The target is an EfeO-type cupredoxin-like domain-containing protein from Alphaproteobacteria.

Target sequence: MLYFMICALAAALPAYAGGFVEVDLIIKDHKFHPETLKLPAGKKIRITVHNQDSTIEEFESIDLKREKIVLGNSKARVILAPLKPGTYKFFGEFHEETAQGKIVVEQETGKDV

Starting nanobody (VHH), numbered sequentially rather than by an antibody scheme: EVQLVESGGGLVKPGGSLRLSCAASGRTSSDYKMAWFRQAPGKEREFVSAILAEGATKYADSVKGRFTISRDNAKNSLYLQMNSLRAEDTAVYYCAAALRFAPARRPENYVYWGQGTLVTVSS

In silico complex, binder last:
């Protein structure tokens, strides 16, 4: 016995709801990997910080006005408002001498005015 | 502005205990990283312990397991419980406060300092 097929509306609904540039940052051996993140200016950013060490860490930055504890063998998310072009330093509060990094923000423009 | 006043220093025998207090005035201590530093005669000021704005704690290796930092936000006070005291713990102990987001171990990041309280550990 055949069941009727409902005509599928082929309209692809715009389901894009992501406002974030997504990036991963790894803590391993008390260091950040990569040490330099290159990110676009003017975009909201979501950093997922993956702590692959067994020890506690804290992503921390004066320049970004952000701090986030990342438990051992765990992850945490850091949300950044849109940034202007520039360099934004960050560090790991619990391993400051080894856990250093920076975000380099570049303008995504095709033309100067 | 924040003003800091330490108390609780004194003379104690090796193996003894003291509790230092730091009364803060002005904005609550929860807006700041709070720390204890110490300075022994003829030595540079060194980091002892900090409590971060989120409540996590840090200790110098020389004091881990013997000292406990805590904060009472209702009393606007910082404490250092010092157990199993040793002669090398003899120093002037300072309470300090810094704004968030700066490394907690570095004395140059601290903008408010108390006058210090002397701890002497001697037989």
């Amino acid at each position: 016995m055949l069941y009727f097929m409902i005509c599928a509306l082929a309209a692809a609904l715009p389901a894009y709801a992501g406002g974030f540039v997504e990036v991963d940052l790894i803590i391993k051996d008390h260091k950040f990997h990569p040490e330099t993140l290159k990110l676009p200016a003017g975009k909201k950013i979501r950093i997922t910080v993956h702590n692959q060490d067994s020890t506690i860490e804290e992503f921390e930055s004066i320049d970004l006005k952000r701090e986030k504890i990342v438990l051992g063998n765990s992850k945490a998310r850091v949300i950044l408002a849109p940034l202007k072009p520039g360099t934004y330093k960050f560090f790991g509060e619990f391993h400051e001498e080894t856990a250093q990094g920076k975000i380099v923000v570049e303008q995504e423009t095709g033309k100067d005015v | 502005e924040v003003q800091l006043v330490e108390s609780g220093g004194g003379l104690v025998k090796p193996g003894g205990s003291l509790r230092l207090s730091c009364a803060a005035s002005g904005r609550t201590s929860s807006d700041y990283k709070m720390a204890w530093f110490r300075q022994a005669p003829g030595k540079e000021r060194e980091f002892v312990s900090a409590i971060l704005a989120e409540g996590a704690t840090k200790y110098a290796d020389s004091v881990k397991g013997r000292f406990t930092i805590s904060r009472d936000n209702a009393k606007n006070s910082l404490y250092l419980q010092m157990n199993s005291l040793r002669a090398e713990d003899t120093a002037v102990y300072y309470c300090a406060a810094a704004l968030r987001f700066a490394p907690a171990r570095r004395p140059e990041n601290y903008v408010y300092w108390g006058q210090g309280t002397l701890v002497t550990v001697s037989s």

All structures and binding outcomes described here are computed predictions, with no laboratory measurement behind them.

## Variant 1: P103S

The change P103S, in the binder's CDR3, leaves the ranking about the same. Proline lies against target F91 and E96, whereas serine keeps the F91 contact and hydrogen-bonds to E96. Nearby, the backbone of binder F101 gains a hydrogen bond to target E67, and binder R105 comes against E96. These additions bring no clear advantage, so the starting design remains the template, the running best on which each variant is built.

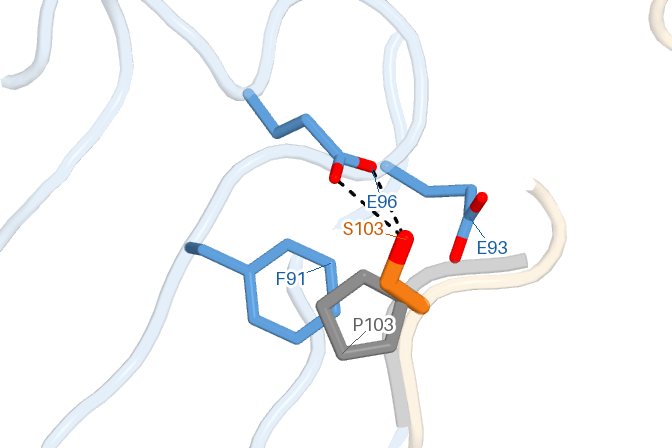
P103S beside target F91, E93 and E96, with the old side chain in gray, the new one in orange and target residues in blue. Here and below, any dashes link polar atoms that lie close in one sampled model; the description keeps to bonds found in a majority of the models.

## Variant 2: P103E

With P103E, the design ranks lower than the template. The model no longer places the binder reliably, so what replaces proline's contacts is unknown. Repulsion is a plausible cause, since the new carboxylate would sit near target E93 and E96.

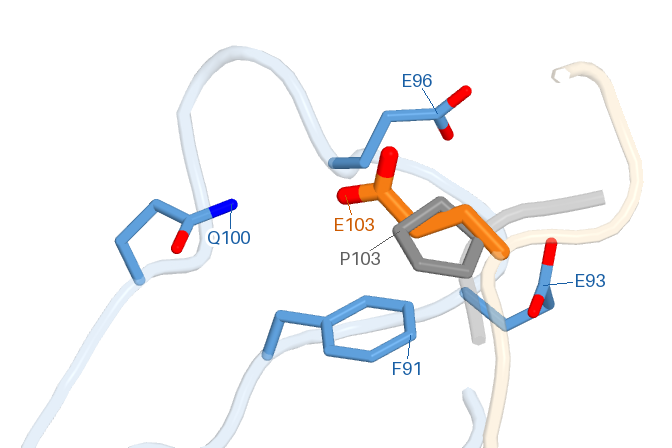
P103E with target F91, E93, E96 and Q100.

## Variant 3: P103Y

P103Y is predicted to diminish binding. Its binding geometry is uncertain, but a large aromatic ring may fit poorly where the compact proline meets target F91 and E96. The template keeps P103.

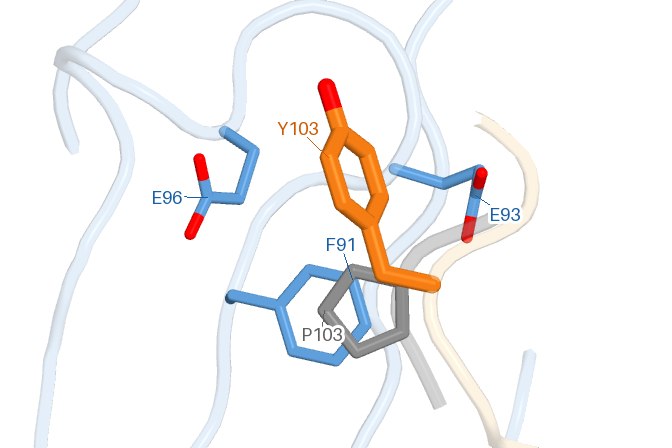
P103Y with target F91, E93 and E96.

## Variant 4: A102P

One residue earlier in CDR3, A102P makes the modelled interaction much weaker. Alanine rests on target I62, while the proline variant yields no dependable complex. Proline restricts the backbone and removes its amide hydrogen, either of which could disturb this stretch of the loop.

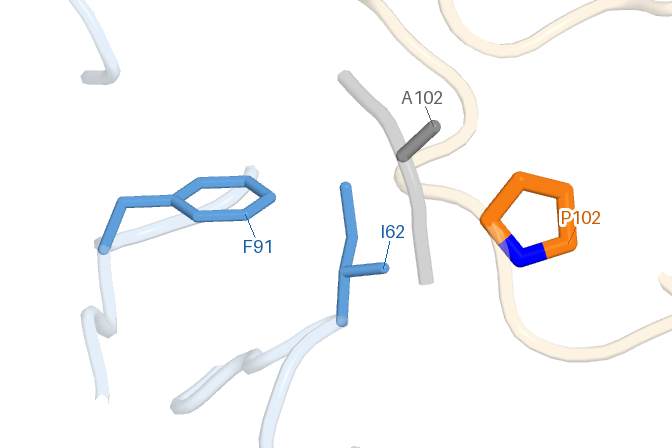
A102P with target I62 and F91.

## Variant 5: F101M

The CDR3 change F101M ranks far lower. In the template, F101 lies against target I62, K65, R66 and E67, and its backbone hydrogen-bonds to E60. No trustworthy arrangement emerges with methionine. A flexible chain probably substitutes poorly for a flat ring spread across isoleucine and the nonpolar parts of charged residues.

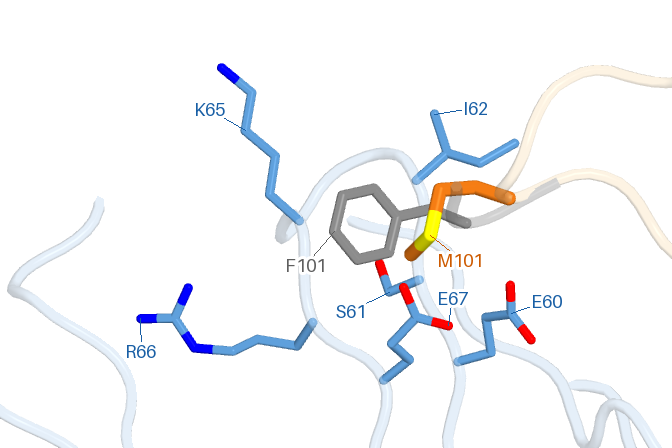
F101M with target E60, S61, I62, K65, R66 and E67.

## Variant 6: F101L

The F101L variant is expected to be a much weaker binder. Its placement is too uncertain to tell whether any of phenylalanine's contacts survive. Together with the methionine result, this suggests that hydrophobicity alone is insufficient at position 101, and that the ring's shape or reach matters.

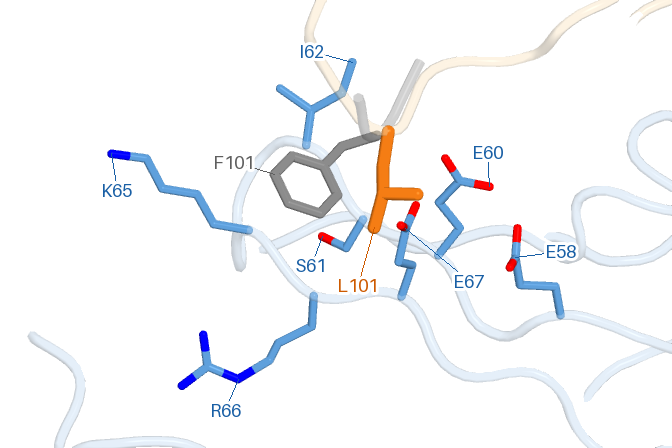
F101L, laid onto the earlier design's pose, with target E58, E60, S61, I62, K65, R66 and E67.

## Variant 7: A102V

A102V ranks higher and becomes the template. Alanine sits against target I62, whereas valine only grazes E60, I62, F91 and E93, so the contacts do not explain the gain. One possibility is that a β-branched residue favors a backbone shape suited to this site, which proline could not adopt.

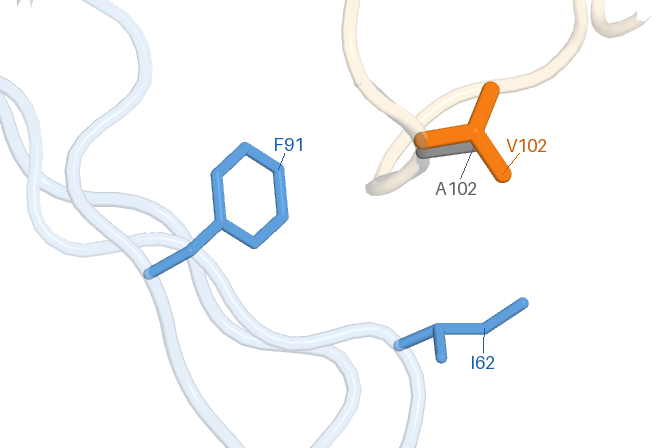
A102V with target I62 and F91.

## Variant 8: P103S

On the V102 template, P103S makes no appreciable difference to predicted binding. Serine again retains target F91 and exchanges proline's packing against E96 for a hydrogen bond, while binder R105 gains contact with E96. The exchange appears roughly even, and the change is not carried forward.

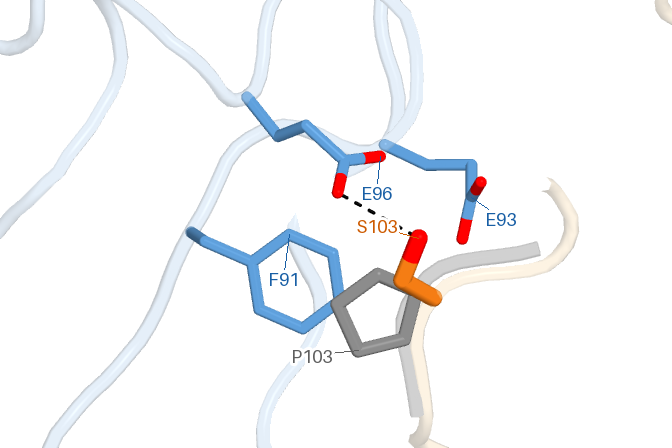
P103S with target F91, E93 and E96.

## Variant 9: K58H and P103L

Combining K58H in CDR2 with P103L gives a design that is inferior by the score. Binder K58 forms a salt bridge with target E93, hydrogen-bonds to its backbone and touches F94, but histidine keeps only the F94 contact. Leucine retains proline's partners, F91 and E96, and adds E93, while binder F101 loses contact with target S61. Losing lysine's polar bonds is a likely cost, although the two changes cannot be separated.

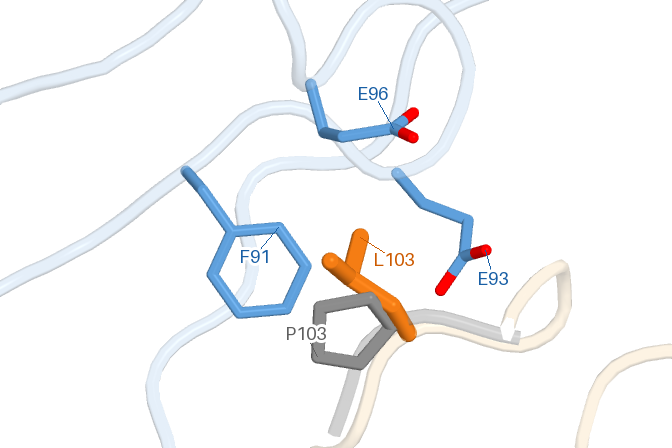
P103L with target F91, E93 and E96.

## Variant 10: L52I and F101I

The modelled interaction gets far weaker when L52I in CDR2 accompanies F101I. In the template, L52 leans on target E93 and F94, and F101 covers S61, I62 and K65 through E67. The variant cannot be positioned with confidence. The drop is consistent with the other aliphatic replacements of F101, but leaves the effect of L52I unresolved.

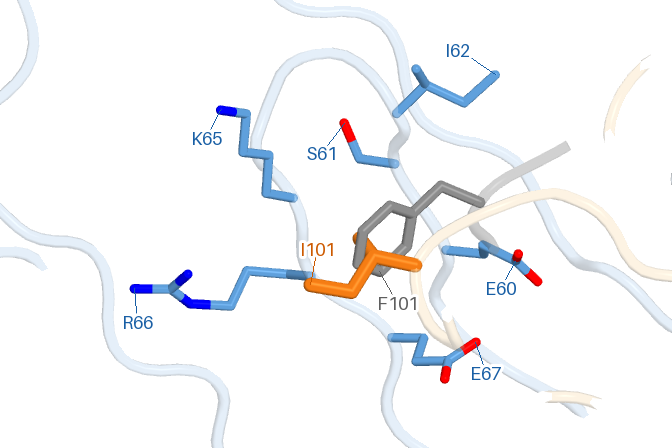
F101I with target E60, S61, I62, K65, R66 and E67.

## Variant 11: A98I and V102A

Together, the CDR3 changes A98I and V102A are predicted to diminish binding sharply. Position 98 has no persistent target contact with either side chain, and position 102 only brushes target E60, I62, F91 and E93 before and after. The contacts therefore offer no explanation. Because the loss exceeds the earlier gain from valine, added bulk at 98 may also be disturbing the base of the loop.

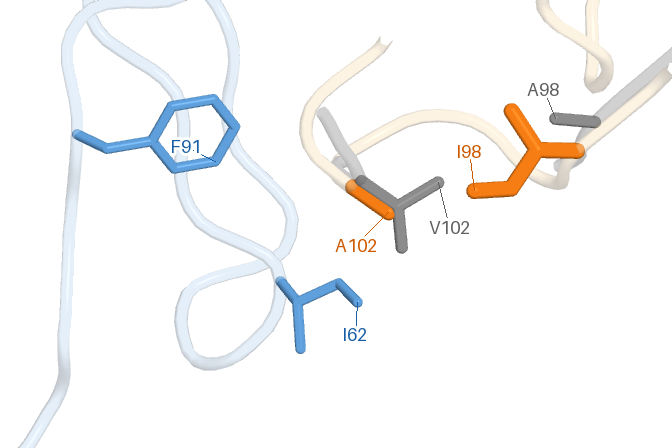
V102A and A98I with target I62 and F91.

## Variant 12: L52Y

L52Y alone ranks far below the template. Leucine contacts target E93 and F94, and no reliable binding mode is found once tyrosine replaces it. The longer, more rigid side chain may crowd this part of the interface. The template keeps L52.

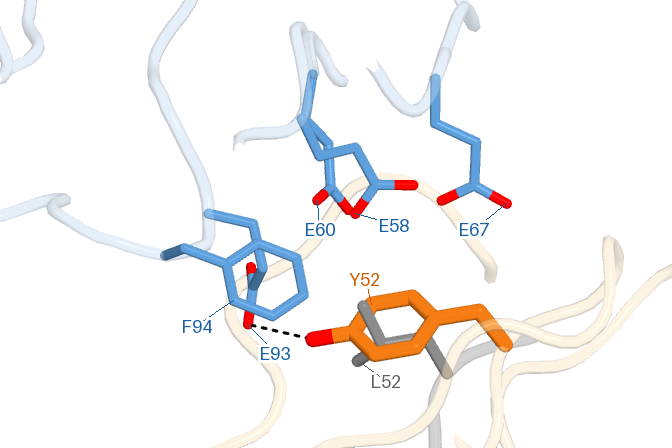
L52Y with target E58, E60, E67, E93 and F94.

## Variant 13: F101Y and R105S

Pairing F101Y with R105S in CDR3 is predicted to boost binding, and both changes enter the template. Tyrosine preserves the ring's contacts with target S61, I62, K65, R66 and E67, as well as the backbone hydrogen bond to E60. It also adds a hydrogen bond to the backbone of K65. Position 105 stays peripheral, with arginine skimming E93 and serine skimming E93 and E96. A hydroxyl that anchors an already well-placed ring is an attractive explanation, but neither change is tested alone.

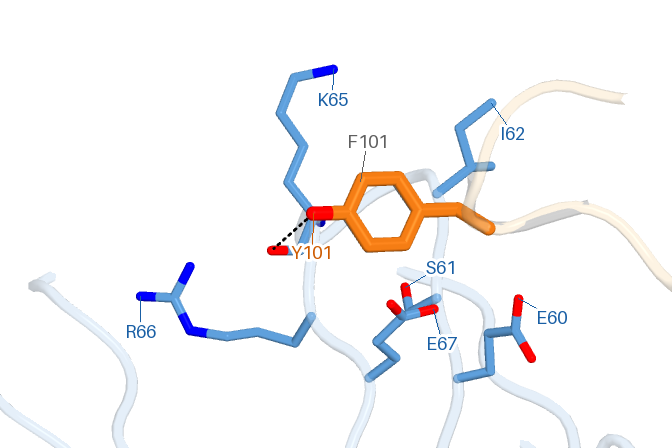
F101Y with target E60, S61, I62, K65, R66 and E67.

## Variant 14: R100K

The CDR3 change R100K ranks about level with the template. Lysine maintains the salt bridge to target E67 but lacks arginine's packing against that residue. This suggests that the charge pairing matters more than which basic side chain supplies it. R100 is retained.

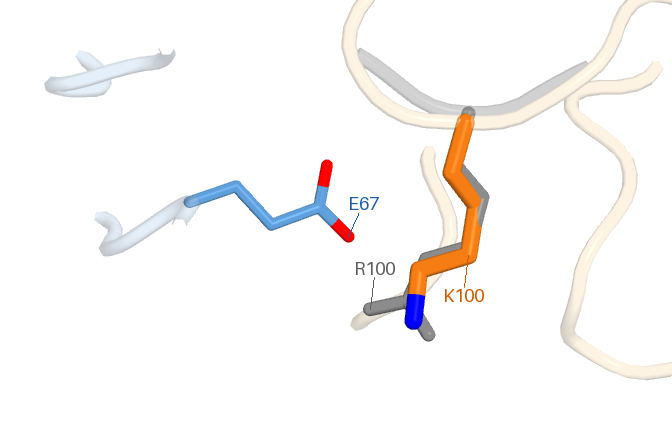
R100K with target E67.

## Variant 15: K58L and Y101W

A variant carrying K58L and Y101W is expected to be a far weaker binder. Leucine still touches target F94 but gives up lysine's salt bridge and hydrogen bond to E93. Tryptophan keeps the backbone bond to E60 and most of the packing, now including E60, yet loses the R66 contact and the hydrogen bond to the K65 backbone. Each change removes polar anchoring, so either or both could be responsible.

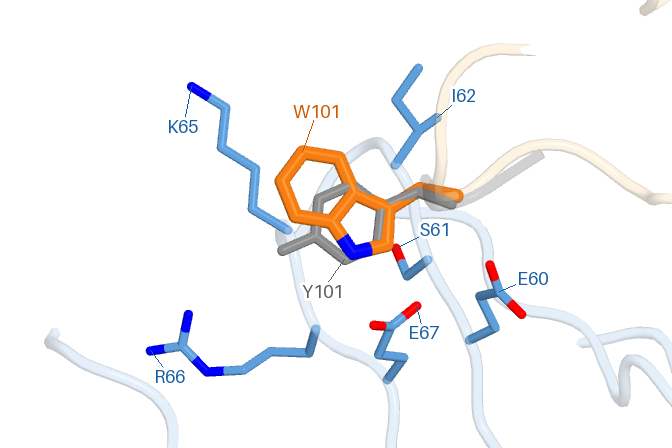
Y101W with target E60, S61, I62, K65, R66 and E67.

## Variant 16: E54R and Y101H

With E54R in CDR2 and Y101H, the modelled interaction gets weaker. Binder E54 lies close to the like charges of target E58 and E67, whereas arginine forms a salt bridge with E67 and also touches I69. Histidine keeps tyrosine's packing partners and hydrogen-bonds to E67, but the bonds to E60 and the K65 backbone disappear. The losses at 101 may outweigh a better charge match at 54, though the effect of E54R alone is unknown. Neither change is kept.

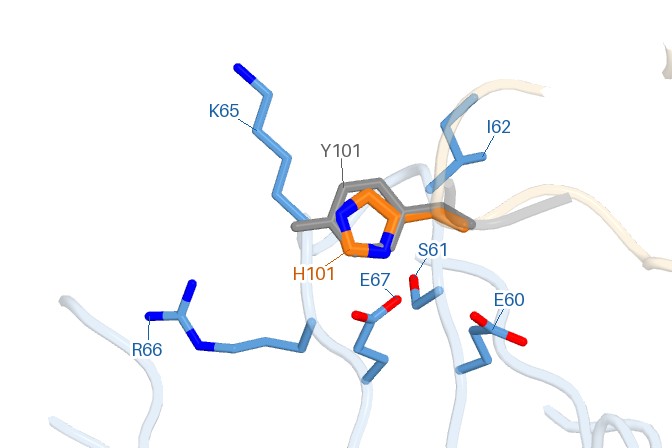
Y101H with target E60, S61, I62, K65, R66 and E67.

## Variant 17: P103S

In the template containing Y101, V102 and S105, P103S is superior by the score and is carried forward. As before, serine keeps the contact with target F91 and hydrogen-bonds to E96. This time the backbone of binder V102 gains a hydrogen bond to target E60, while binder R106 loses its salt bridge with E96. Since the same change is neutral in earlier templates, its benefit seems to depend on Y101, S105 or both, perhaps because the loop can now settle differently without proline.

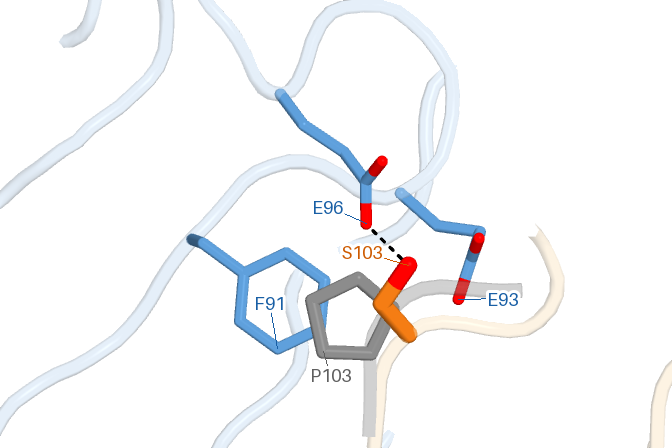
P103S with target F91, E93 and E96.

## Variant 18: P107V and V111I

Further along CDR3, P107V and V111I leave predicted binding essentially unchanged. Neither position makes a lasting contact with the target before or after, which fits the neutral result. The template stays as it is.

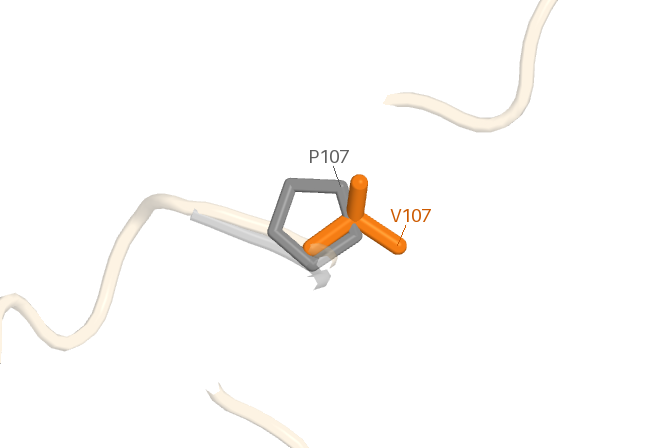
P107V, with no target residue close enough to be drawn.

## Final design and target preferences

The best design overall is variant 17, which carries F101Y, A102V, P103S and R105S. It ranks far higher than the starting nanobody, and its interface is predicted with confidence.

Final sequence: EVQLVESGGGLVKPGGSLRLSCAASGRTSSDYKMAWFRQAPGKEREFVSAILAEGATKYADSVKGRFTISRDNAKNSLYLQMNSLRAEDTAVYYCAAALRYVSASRPENYVYWGQGTLVTVSS

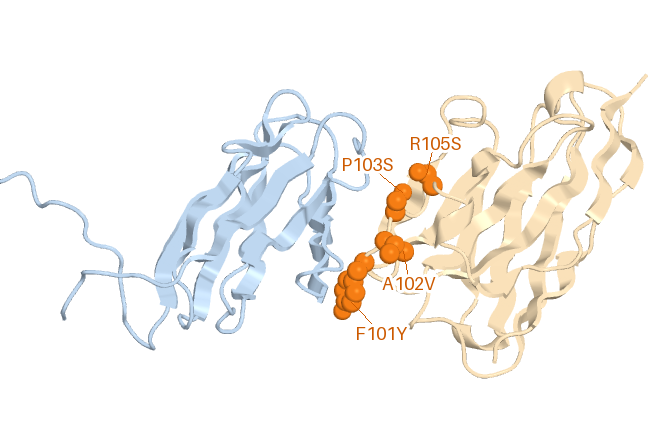
The whole final complex, with the target in pale blue, the binder in pale orange and side chains that differ from the start as orange spheres.

The predictions favor a binder that meets this acidic surface with positive charges and hydrogen-bond donors. Binder K33 in CDR1 pairs with target E60 and E93, K58 with E93 and E96, and R100 with E67, where lysine serves about equally well. Modest nonpolar side chains complete the CDR2 contact, with L52 against target E93 and F94, and A56 against I69. Binder E54 hydrogen-bonds to the I69 backbone but remains near target E58, so the preferred charge there is unsettled.

In CDR3, the predictions favor a six-membered aromatic ring at 101, lying across target S61, I62 and K65 through E67. The best design uses tyrosine, which also bonds to the K65 backbone. Valine is preferred at 102, and a compact residue at 103. In the final loop, S103 and S105 hydrogen-bond to target E96, while the binder's backbone engages E60 through positions 101 and 102, I62 through 101, and E93 through 104.

Single changes argue against methionine or leucine at 101, proline at 102, glutamate or tyrosine at 103, and tyrosine at 52. The predictions also disfavor variants that replace K58, enlarge A98, or put isoleucine, tryptophan or histidine at 101, although that evidence comes only from paired changes.